# Antibody contacts on a strand-and-loop surface of a DUF4183 protein

The target is a DUF4183 domain-containing protein from Bacillales, possibly a single domain of it. The binder, an antibody Fv, covers a surface where two strand segments lie beside a leucine- and tyrosine-rich loop, with acidic residues at the margins. All structures and binding effects described here are computed estimates, and none has been checked by experiment.

Target sequence: MRSNDYSKHSFCTNKCSCCRCHGQICPPIWLIDFLEEIQKSKNSPLKVETFQYYTISDGEKKVYTDDDELLYYGKVGIKDPNDISFTNLFINGILQPPAIFSFQKGILTLNSIDPPLEGTPIIVQFIKIVN

Starting design: VH: QVQLVQSGAEVKKPGSSVKVSCKASGYTFTDYPINWVRQAPGQGLEWMGEIDPADDKTYYNEKFKAKATITADKSTSTAYMELSSLRSEDTAVYYCARPDVSSINAFAYWGQGTTVTVSS VL: DIQMTQSPSSLSASVGDRVTITCRASQDIKKILNWYQQKPGKAPKLLIYYASKLQSGVPSRFSGSGSGTDFTFTISSLQPEDIATYFCQQMYKRPATFGGGTKVEIK

Predicted complex (target, then binder):
Amino acid sequence: MRSNDYSKHSFCTNKCSCCRCHGQICPPIWLIDFLEEIQKSKNSPLKVETFQYYTISDGEKKVYTDDDELLYYGKVGIKDPNDISFTNLFINGILQPPAIFSFQKGILTLNSIDPPLEGTPIIVQFIKIVN
Amino acid sequence: QVQLVQSGAEVKKPGSSVKVSCKASGYTFTDYPINWVRQAPGQGLEWMGEIDPADDKTYYNEKFKAKATITADKSTSTAYMELSSLRSEDTAVYYCARPDVSSINAFAYWGQGTTVTVSS
Amino acid sequence: DIQMTQSPSSLSASVGDRVTITCRASQDIKKILNWYQQKPGKAPKLLIYYASKLQSGVPSRFSGSGSGTDFTFTISSLQPEDIATYFCQQMYKRPATFGGGTKVEIK
């Protein structure tokens, strides 16, 4: 973001209609335009990057690695929690409570008592909020 | 109930194009990709490509990348496949298909198929 | 691309017979293999996914087994309505690929 050096007050631009109205001092057009862009940015939704790791339960294991990933939907890997804003786990399409899983880079652990039934899809959605 | 209803049969001349539609109902259209599969007469099945209607991201089988263009219209819940520069070997039945939540790596739902006949 | 080799290409059997179809992948596809039934003039119908999981509404006489590269589909007791062509399909990697099909007929 650029700010105007206001010590150069005499540089009210030729395009600043406020400077010509009734002798009033008004901000230059570039400053008005800049403030409008800030206002629009404050009202816009934040951008996100979404990554989805897909796997399928074997009915027994609760620890999943990058080697367990289904490659058809892409090779994403299990993200580092430090690089991610929040994470959703879906088992058979049903969103799971945060307490039932944990992860670190390359490793996902299910903390549930029983593993999902064999053949059950497991999807981890990693969401990164970006500037 | 999930349904995929395709457009009717087409008879085309070589060098022309055709656009096949696949109208989805009974579910949220943007939740699942739509896949296209062809079957030449007396032949097996070939996957042609897919589209994710949520973001319009497409993936093509390299064999069909120059032949087929896959699109989707969220407002009508309809996927399309356009075949360009038709030749006689493009004569086939074209299916749309999608996975299901419990079988994400299989095609649980299929359209009825659209027969495209290319003849001189 | 992963090639799927299906055998036999056709077979004839009597009602009540056990029918076995095999499918071989050119590389390891884990258990990401599906079986479809197709009757003339109809769309394929999913029977088996994840090598062995029975799709909802599919009779229990249909079964599948295998992992890695070698897979088997079985009809335990062939019925007249089972006359169809059967296809295996891998969906482990893009592009998804199908076997050549097995036409099953009644003697």

The prefixes H: and L: mark the binder's heavy and light chains, and unprefixed residues belong to the target. Numbering is sequential along each chain. Each variant is built on and compared with the reference, the best design so far.

Initially, CDR-L3 lies along Leu71 and Tyr72, and H:Glu50 hydrogen-bonds to Tyr72. CDR-H3 reaches Tyr54, Tyr73 and Pro121, CDR-L2 covers Ile56 and Gly119, and L:Lys31 forms a salt bridge with Glu118.

## CDR-L3 and the Leu71–Tyr72 loop

The first variant is L:Tyr50→Leu + L:Tyr92→Gly + L:Arg94→Tyr. L:Tyr50 rests on Ile56, Glu118 and Gly119, L:Tyr92 rests on Leu71, and both L:Tyr92 and L:Arg94 hydrogen-bond to the Tyr72 backbone. The predicted effect is strongly negative. No reliable binding pose emerges, perhaps because two aromatic contacts and a hydrogen-bond donor are replaced together.

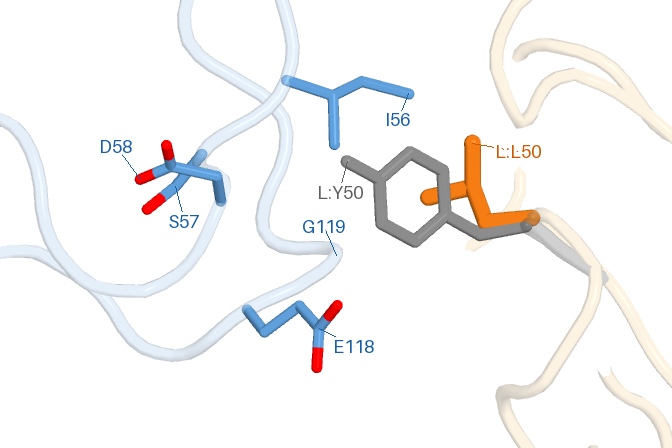
L:Tyr50→Leu is overlaid on the earlier pose near Ile56, Glu118 and Gly119, with the old side chain gray, the new one orange and target residues blue. Dashes in these pictures mark polar contacts in a single prediction; some don't hold up in repeat predictions, and the text doesn't count them.

L:Met91→Ile + L:Tyr92→Met + L:Arg94→Phe alters the same two CDR-L3 positions and the methionine lying against Tyr72. By the model, this variant is far less likely to bind. Its placement is again uncertain, suggesting that hydrophobic side chains alone do not satisfy this loop.

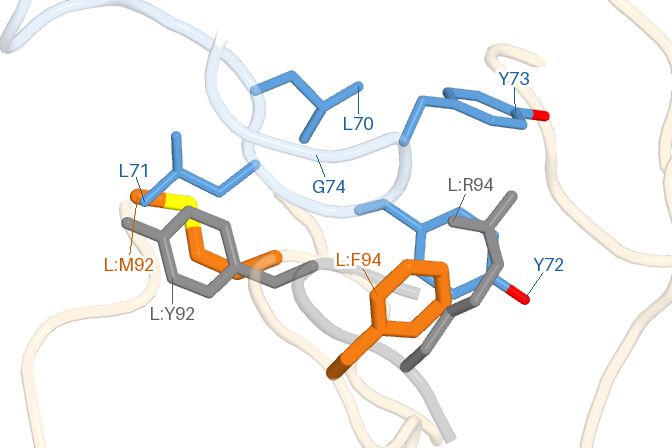
L:Arg94→Phe and L:Tyr92→Met are shown beside Leu71, Tyr72 and Tyr73.

## The Ile56–Leu70 patch and its surroundings

In H:Asn105→Thr + L:Ile32→Tyr + L:Tyr50→Ile, the asparagine only grazes Leu70, Tyr72 and Tyr73, the isoleucine contacts Leu70, and the tyrosine spans Ile56, Glu118 and Gly119. The predicted effect is positive, and this variant becomes the reference. All three new residues contact Ile56. L:Tyr32 also covers Leu70 and hydrogen-bonds to the Ile56 backbone, while L:Tyr92 gains Leu70 packing and a backbone bond with Leu71. Fuller burial of this hydrophobic patch is a plausible cause.

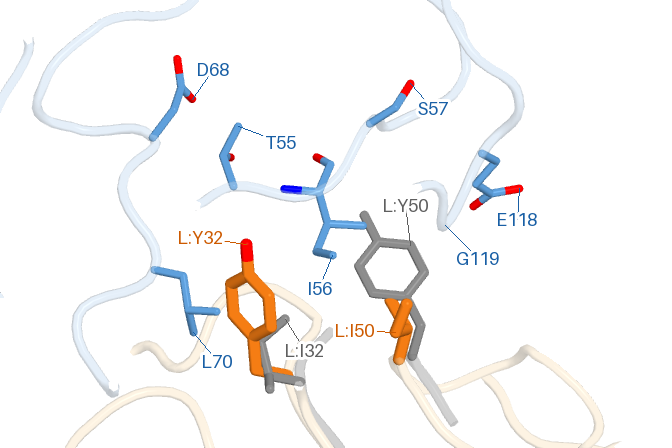
L:Tyr50→Ile and L:Ile32→Tyr are shown with Ile56, Leu70 and Gly119.

H:Thr105→Ser + L:Tyr32→Arg + L:Lys53→Arg changes two Ile56 partners and a lysine bonded to the Glu118 backbone. The model makes binding much less likely and cannot place the antibody with confidence. Removing a methyl group and putting a charge beside Ile56 and Leu70 may both suit the patch poorly.

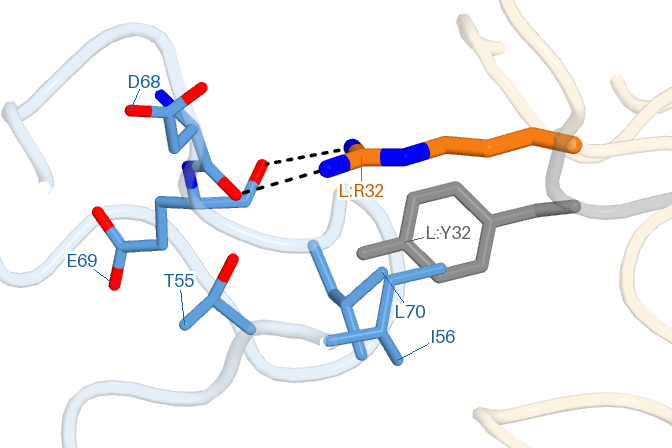
L:Tyr32→Arg is shown near Ile56, Asp68 and Leu70.

## The Tyr72 side of the interface

L:Lys93→Gly + L:Arg94→Ser replaces a lysine that skims Leu71 and Tyr72 and the arginine that grips Tyr72. The predicted effect is negative. L:Ser94 hardly reaches Tyr72, and new hydrogen bonds to it from H:Asn35 and H:Trp47 apparently fail to compensate. The glycine may also loosen the loop.

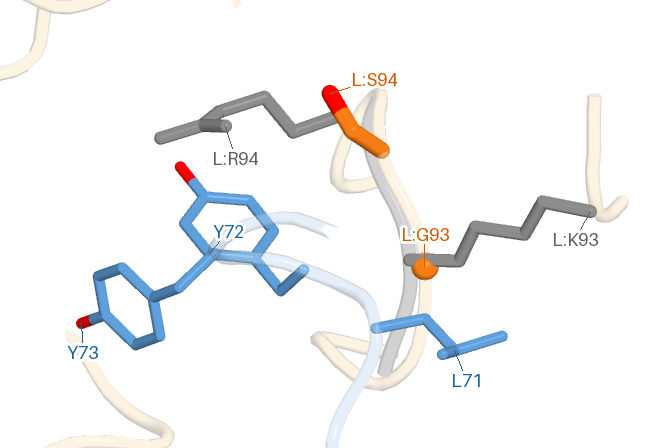
L:Arg94→Ser and L:Lys93→Gly are shown next to Leu71 and Tyr72.

L:Tyr32→Ile + L:Ile50→Tyr + L:Met91→Gln restores two starting residues in place of current Ile56 partners and changes the methionine on Tyr72. Here the predicted effect is large and negative. L:Gln91 still meets Tyr72, but position 32 loses Ile56, and L:Tyr92 gives up its added contacts with Leu70 and Leu71. Those losses probably contribute, though the polar glutamine may too.

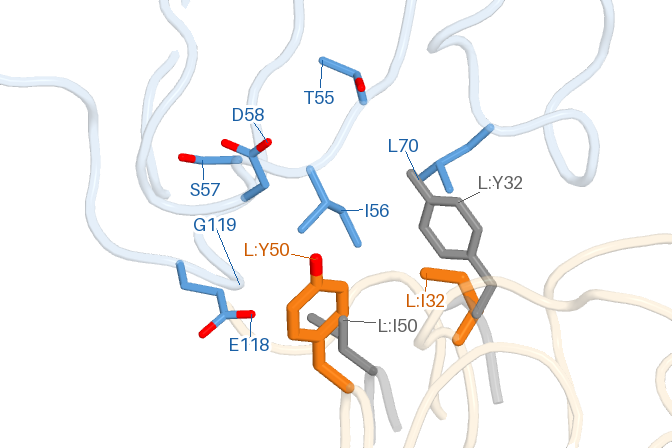
L:Ile50→Tyr and L:Tyr32→Ile are shown with Ile56, Leu70 and Glu118.

## CDR-L2 and CDR-L3 across the site

L:Ile50→Phe + L:Arg94→Lys changes the isoleucine on Ile56 and Gly119 and the arginine on Tyr72. This variant is more likely to bind, by the model, and is the new reference. L:Phe50 extends to Glu118, and L:Lys94 preserves both the packing and the backbone bond at Tyr72. H:Ile104 gains Ile56, H:Thr105 gains Leu70, and L:Lys30 bonds to the Asp67 backbone. The broader packing seems to outweigh the loss of the H:Glu50 bond to Tyr72.

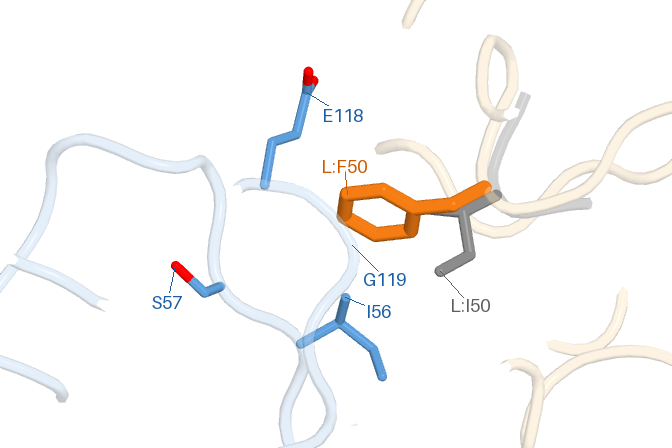
L:Ile50→Phe is shown against Ile56, Ser57, Glu118 and Gly119.

Next, L:Met91→Glu + L:Lys94→Leu replaces two side chains flanking Tyr72. The variant is much less likely to bind in the model. L:Glu91 makes only faint contact, and L:Leu94 meets Tyr72 without the hydrogen bond. H:Glu50 and H:Tyr59 pick up Tyr73, but H:Ile104 loses its bond there and H:Thr105 leaves Ile56 and Leu70. A carboxylate near this nonpolar surface may displace CDR-H3.

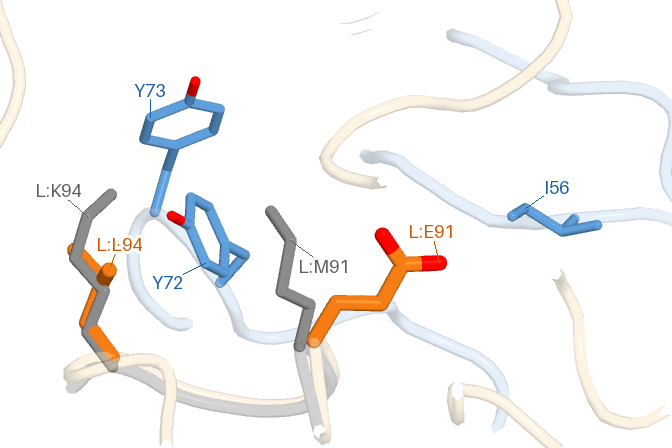
L:Lys94→Leu and L:Met91→Glu are shown with Ile56, Tyr72 and Tyr73.

## Asp67, Glu118 and the surface between

H:Pro99→Gly + L:Lys30→Arg involves a proline in light contact with Tyr73 and the lysine bonded to the Asp67 backbone. The predicted effect is neutral, so the reference stays. H:Gly99 has no lasting contact, while L:Arg30 keeps the bond and adds a salt bridge to Asp67. Such a peripheral ion pair may be worth little, or the glycine may offset it.

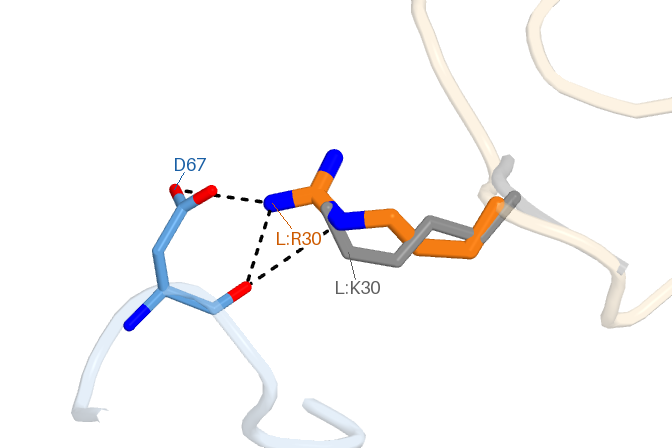
L:Lys30→Arg is shown beside Asp67.

L:Tyr32→Met + L:Phe50→Met + L:Lys93→Met replaces two rings around Ile56 and a lysine now resting on Leu71. A strongly negative effect is predicted. The methionines retain most of the packing, but the Ile56 backbone bond and position 50's contact with Glu118 disappear. Flexible chains probably cover this surface less well than rings.

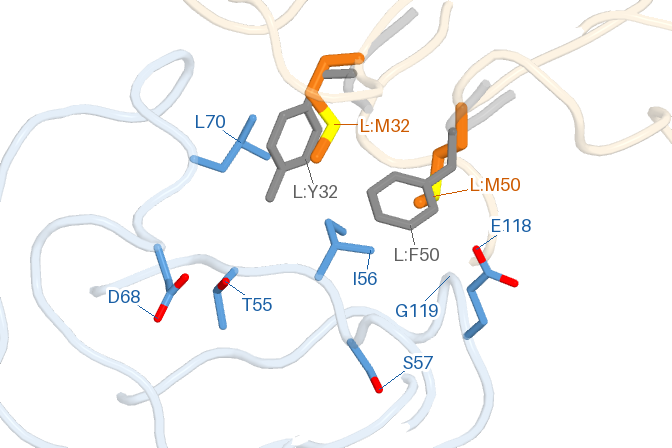
L:Tyr32→Met and L:Phe50→Met are shown around Ile56, Leu70 and Gly119.

With L:Lys53→His + L:Met91→Lys, the residues replaced are a donor to the Glu118 backbone and the methionine against Tyr72. By the model, binding becomes less likely. L:His53 only brushes Glu118 and Gly119, whereas L:Lys91 stays on Tyr72 and bonds to Tyr73. The H:Thr105–Leu70 and L:Lys30–Asp67 contacts also vanish, and partly burying a charge may add to the cost.

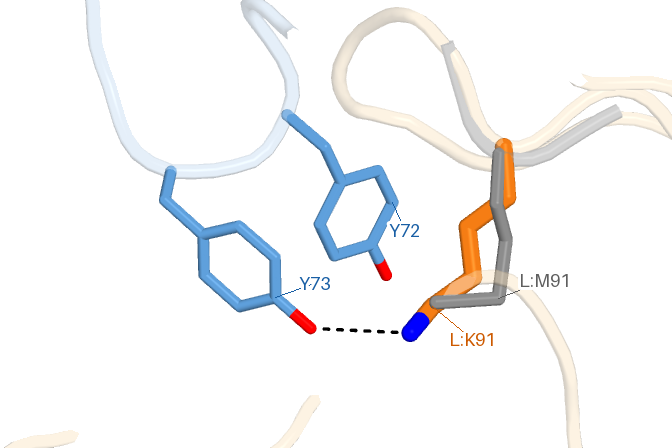
L:Met91→Lys is shown next to Tyr72 and Tyr73.

## CDR-H3 between Tyr73 and Pro121

In H:Pro99→Tyr + H:Ser102→Ala + H:Ile104→Tyr, the first two residues are marginal contacts. H:Ile104 lies on Ile56 and Pro121 and bonds through its backbone to Tyr73. The variant is about as likely to bind as the reference, by the model, and is not kept. H:Tyr104 adds Tyr54, Leu70, Tyr73 packing and a bond to the Thr55 backbone. However, L:Lys30 and L:Lys94 lose their hydrogen bonds, which may cancel the gain.

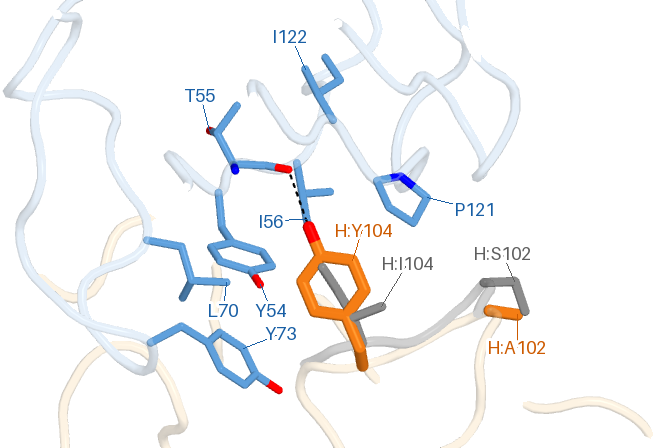
H:Ile104→Tyr and H:Ser102→Ala are shown with Tyr54, Thr55, Tyr73 and Pro121.

H:Ile104→Ser + H:Phe107→Lys + L:Tyr32→Gly replaces two Ile56 partners and a phenylalanine at the edge of Tyr72. The predicted effect is severely negative, with no dependable pose. Stripping nonpolar bulk from both sides of Ile56 is a likely cause, and the lysine may disturb the base of CDR-H3.

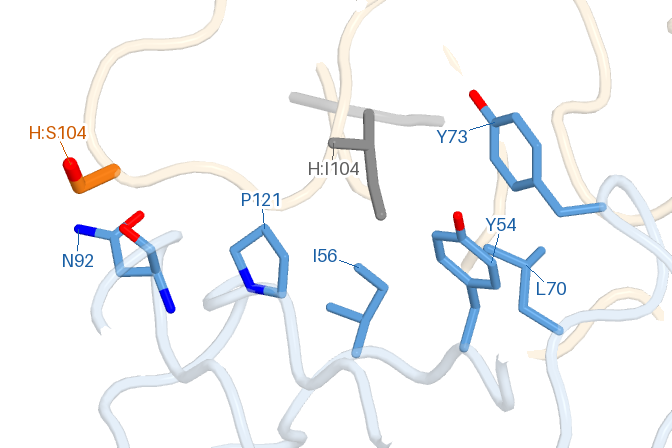
H:Ile104→Ser is overlaid on the earlier pose near Tyr54, Ile56, Tyr73 and Pro121.

H:Ile104→Glu + H:Phe107→Tyr again changes the isoleucine on Ile56 and Pro121 and the phenylalanine near Tyr72. The model rates binding as less likely. H:Glu104 keeps Pro121 and the Tyr73 bond but loses Ile56, and L:Lys30 releases Asp67. H:Tyr107 bonds to Tyr72, apparently too little to offset a charge in nonpolar surroundings.

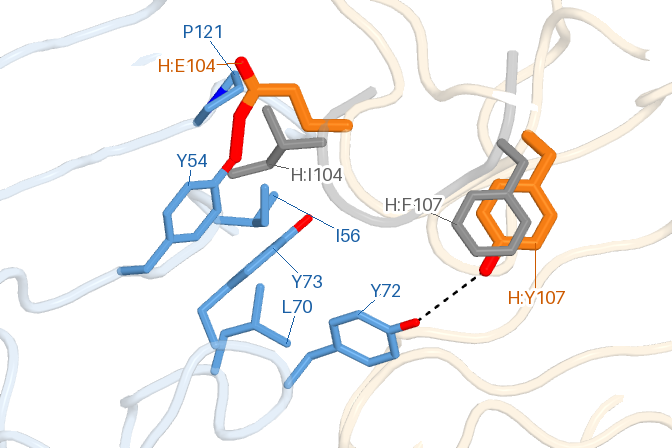
H:Ile104→Glu and H:Phe107→Tyr are shown with Ile56, Tyr72, Tyr73 and Pro121.

## The rim around Leu71 and Pro121

H:Pro99→Ile + H:Val101→Glu + L:Lys93→Met changes two residues that scarcely meet Tyr73 and Pro121, respectively, and the lysine on Leu71. The predicted effect is positive, and all three edits enter the reference. H:Ile99 remains marginal, H:Glu101 has no stable contact, L:Met93 stays on Leu71, and H:Thr105 loses Leu70. Methionine may suit the leucine better, but the contacts do not explain the gain.

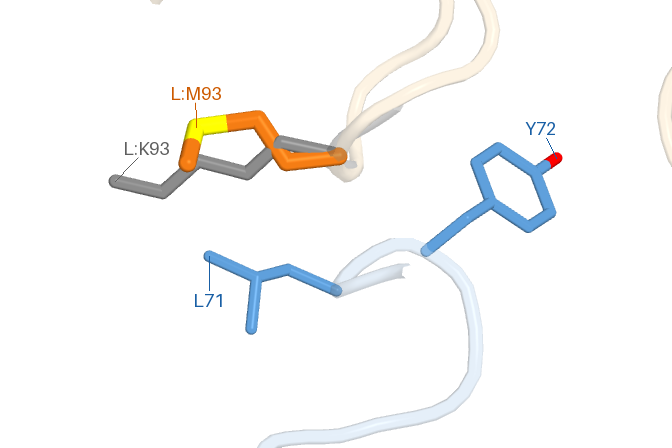
L:Lys93→Met is shown beside Leu71 and Tyr72.

H:Ser102→Lys + L:Ser52→Arg + L:Tyr92→Asp replaces serines bordering Pro121 and Glu118, along with the tyrosine covering Leu70 and Leu71. This combination is less likely to bind, by the model. L:Arg52 forms a salt bridge with Glu118, and backbone bonds to Glu69 and Asp68 appear. L:Asp92 keeps its own backbone bonds but covers neither leucine, suggesting that polar gains do not replace that packing.

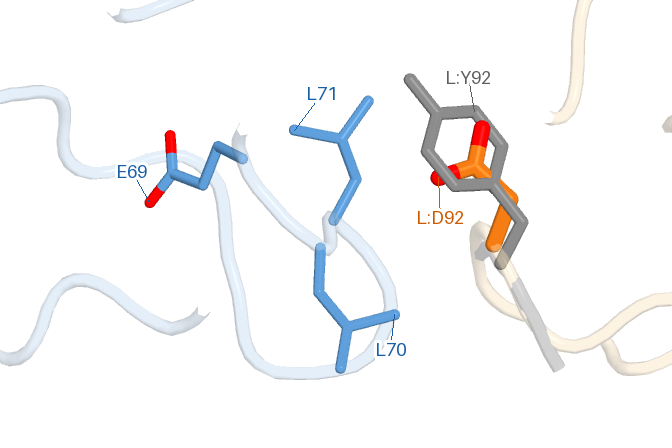
L:Tyr92→Asp is shown with Glu69, Leu70 and Leu71.

## Both flanks of Ile56

H:Ile104→Phe + L:Lys30→Ala + L:Tyr32→Ile alters the isoleucine now contacting Tyr54, Ile56, Tyr73 and Pro121, plus the donors to the Asp67 and Ile56 backbones. The predicted effect is strongly negative. H:Phe104 trades Tyr54 and Ile56 for Ile123, both light-chain hydrogen bonds are lost, and L:Phe50 leaves Ser57. L:Lys53 bonds to the Glu118 backbone, but the weakened hold around Ile56 probably matters more.

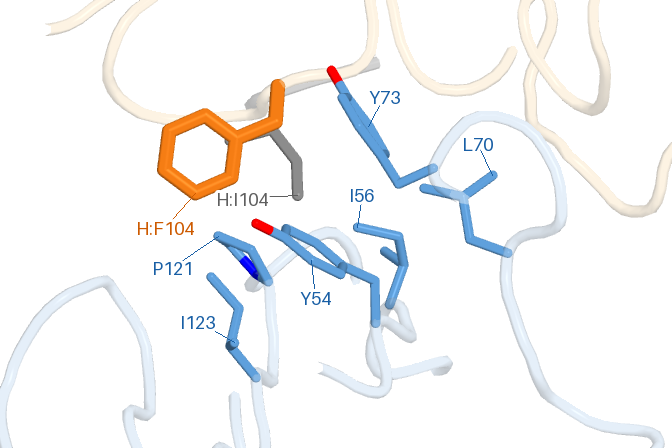
H:Ile104→Phe is shown near Tyr54, Tyr73, Pro121 and Ile123.

## The resulting interface

The best design carries H:Pro99→Ile + H:Val101→Glu + H:Asn105→Thr + L:Ile32→Tyr + L:Tyr50→Phe + L:Lys93→Met + L:Arg94→Lys. By the model, it is far more likely to bind than the starting design, and its interface is predicted with confidence.

Final design: VH: QVQLVQSGAEVKKPGSSVKVSCKASGYTFTDYPINWVRQAPGQGLEWMGEIDPADDKTYYNEKFKAKATITADKSTSTAYMELSSLRSEDTAVYYCARIDESSITAFAYWGQGTTVTVSS VL: DIQMTQSPSSLSASVGDRVTITCRASQDIKKYLNWYQQKPGKAPKLLIYFASKLQSGVPSRFSGSGSGTDFTFTISSLQPEDIATYFCQQMYMKPATFGGGTKVEIK

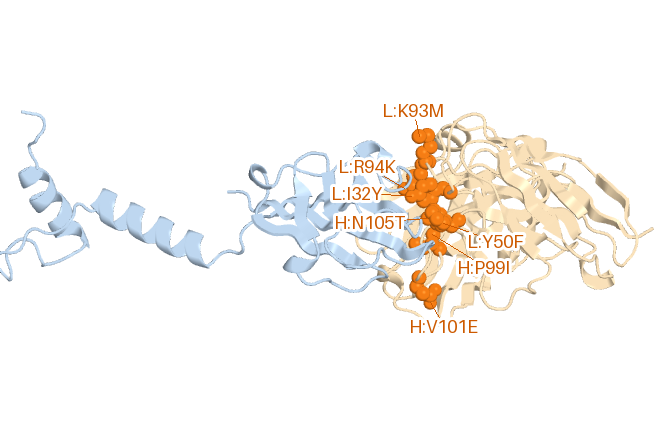
The final complex shows the target in pale blue and the binder in pale orange, with side chains that differ from the start as orange spheres.

## What the target wants from a binder

Because edits always come in groups, individual preferences are inferences. The predictions favor enclosing Ile56 and Leu70 with L:Tyr32, L:Phe50, H:Ile104 and H:Thr105. Tyrosine at L:32 supplies both a ring and a donor to the Ile56 backbone, and every variant replacing it fares far worse. H:104 appears to need a bulky, uncharged side chain that reaches Ile56, with tyrosine tolerated.

Along the loop, the predictions favor L:Met91 on Tyr72, L:Tyr92 across Leu70 and Leu71, and a long basic residue at L:94. The latter meets Tyr72 only through packing in the final design. L:Met93 fits against Leu71, while L:Lys30 and L:Lys31 serve the acidic margins at Asp67 and Glu118.

The predictions argue against charges at L:32, L:91, L:92 or H:104, against shrinking the central aromatic residues, and against giving up hydrophobic coverage for peripheral salt bridges.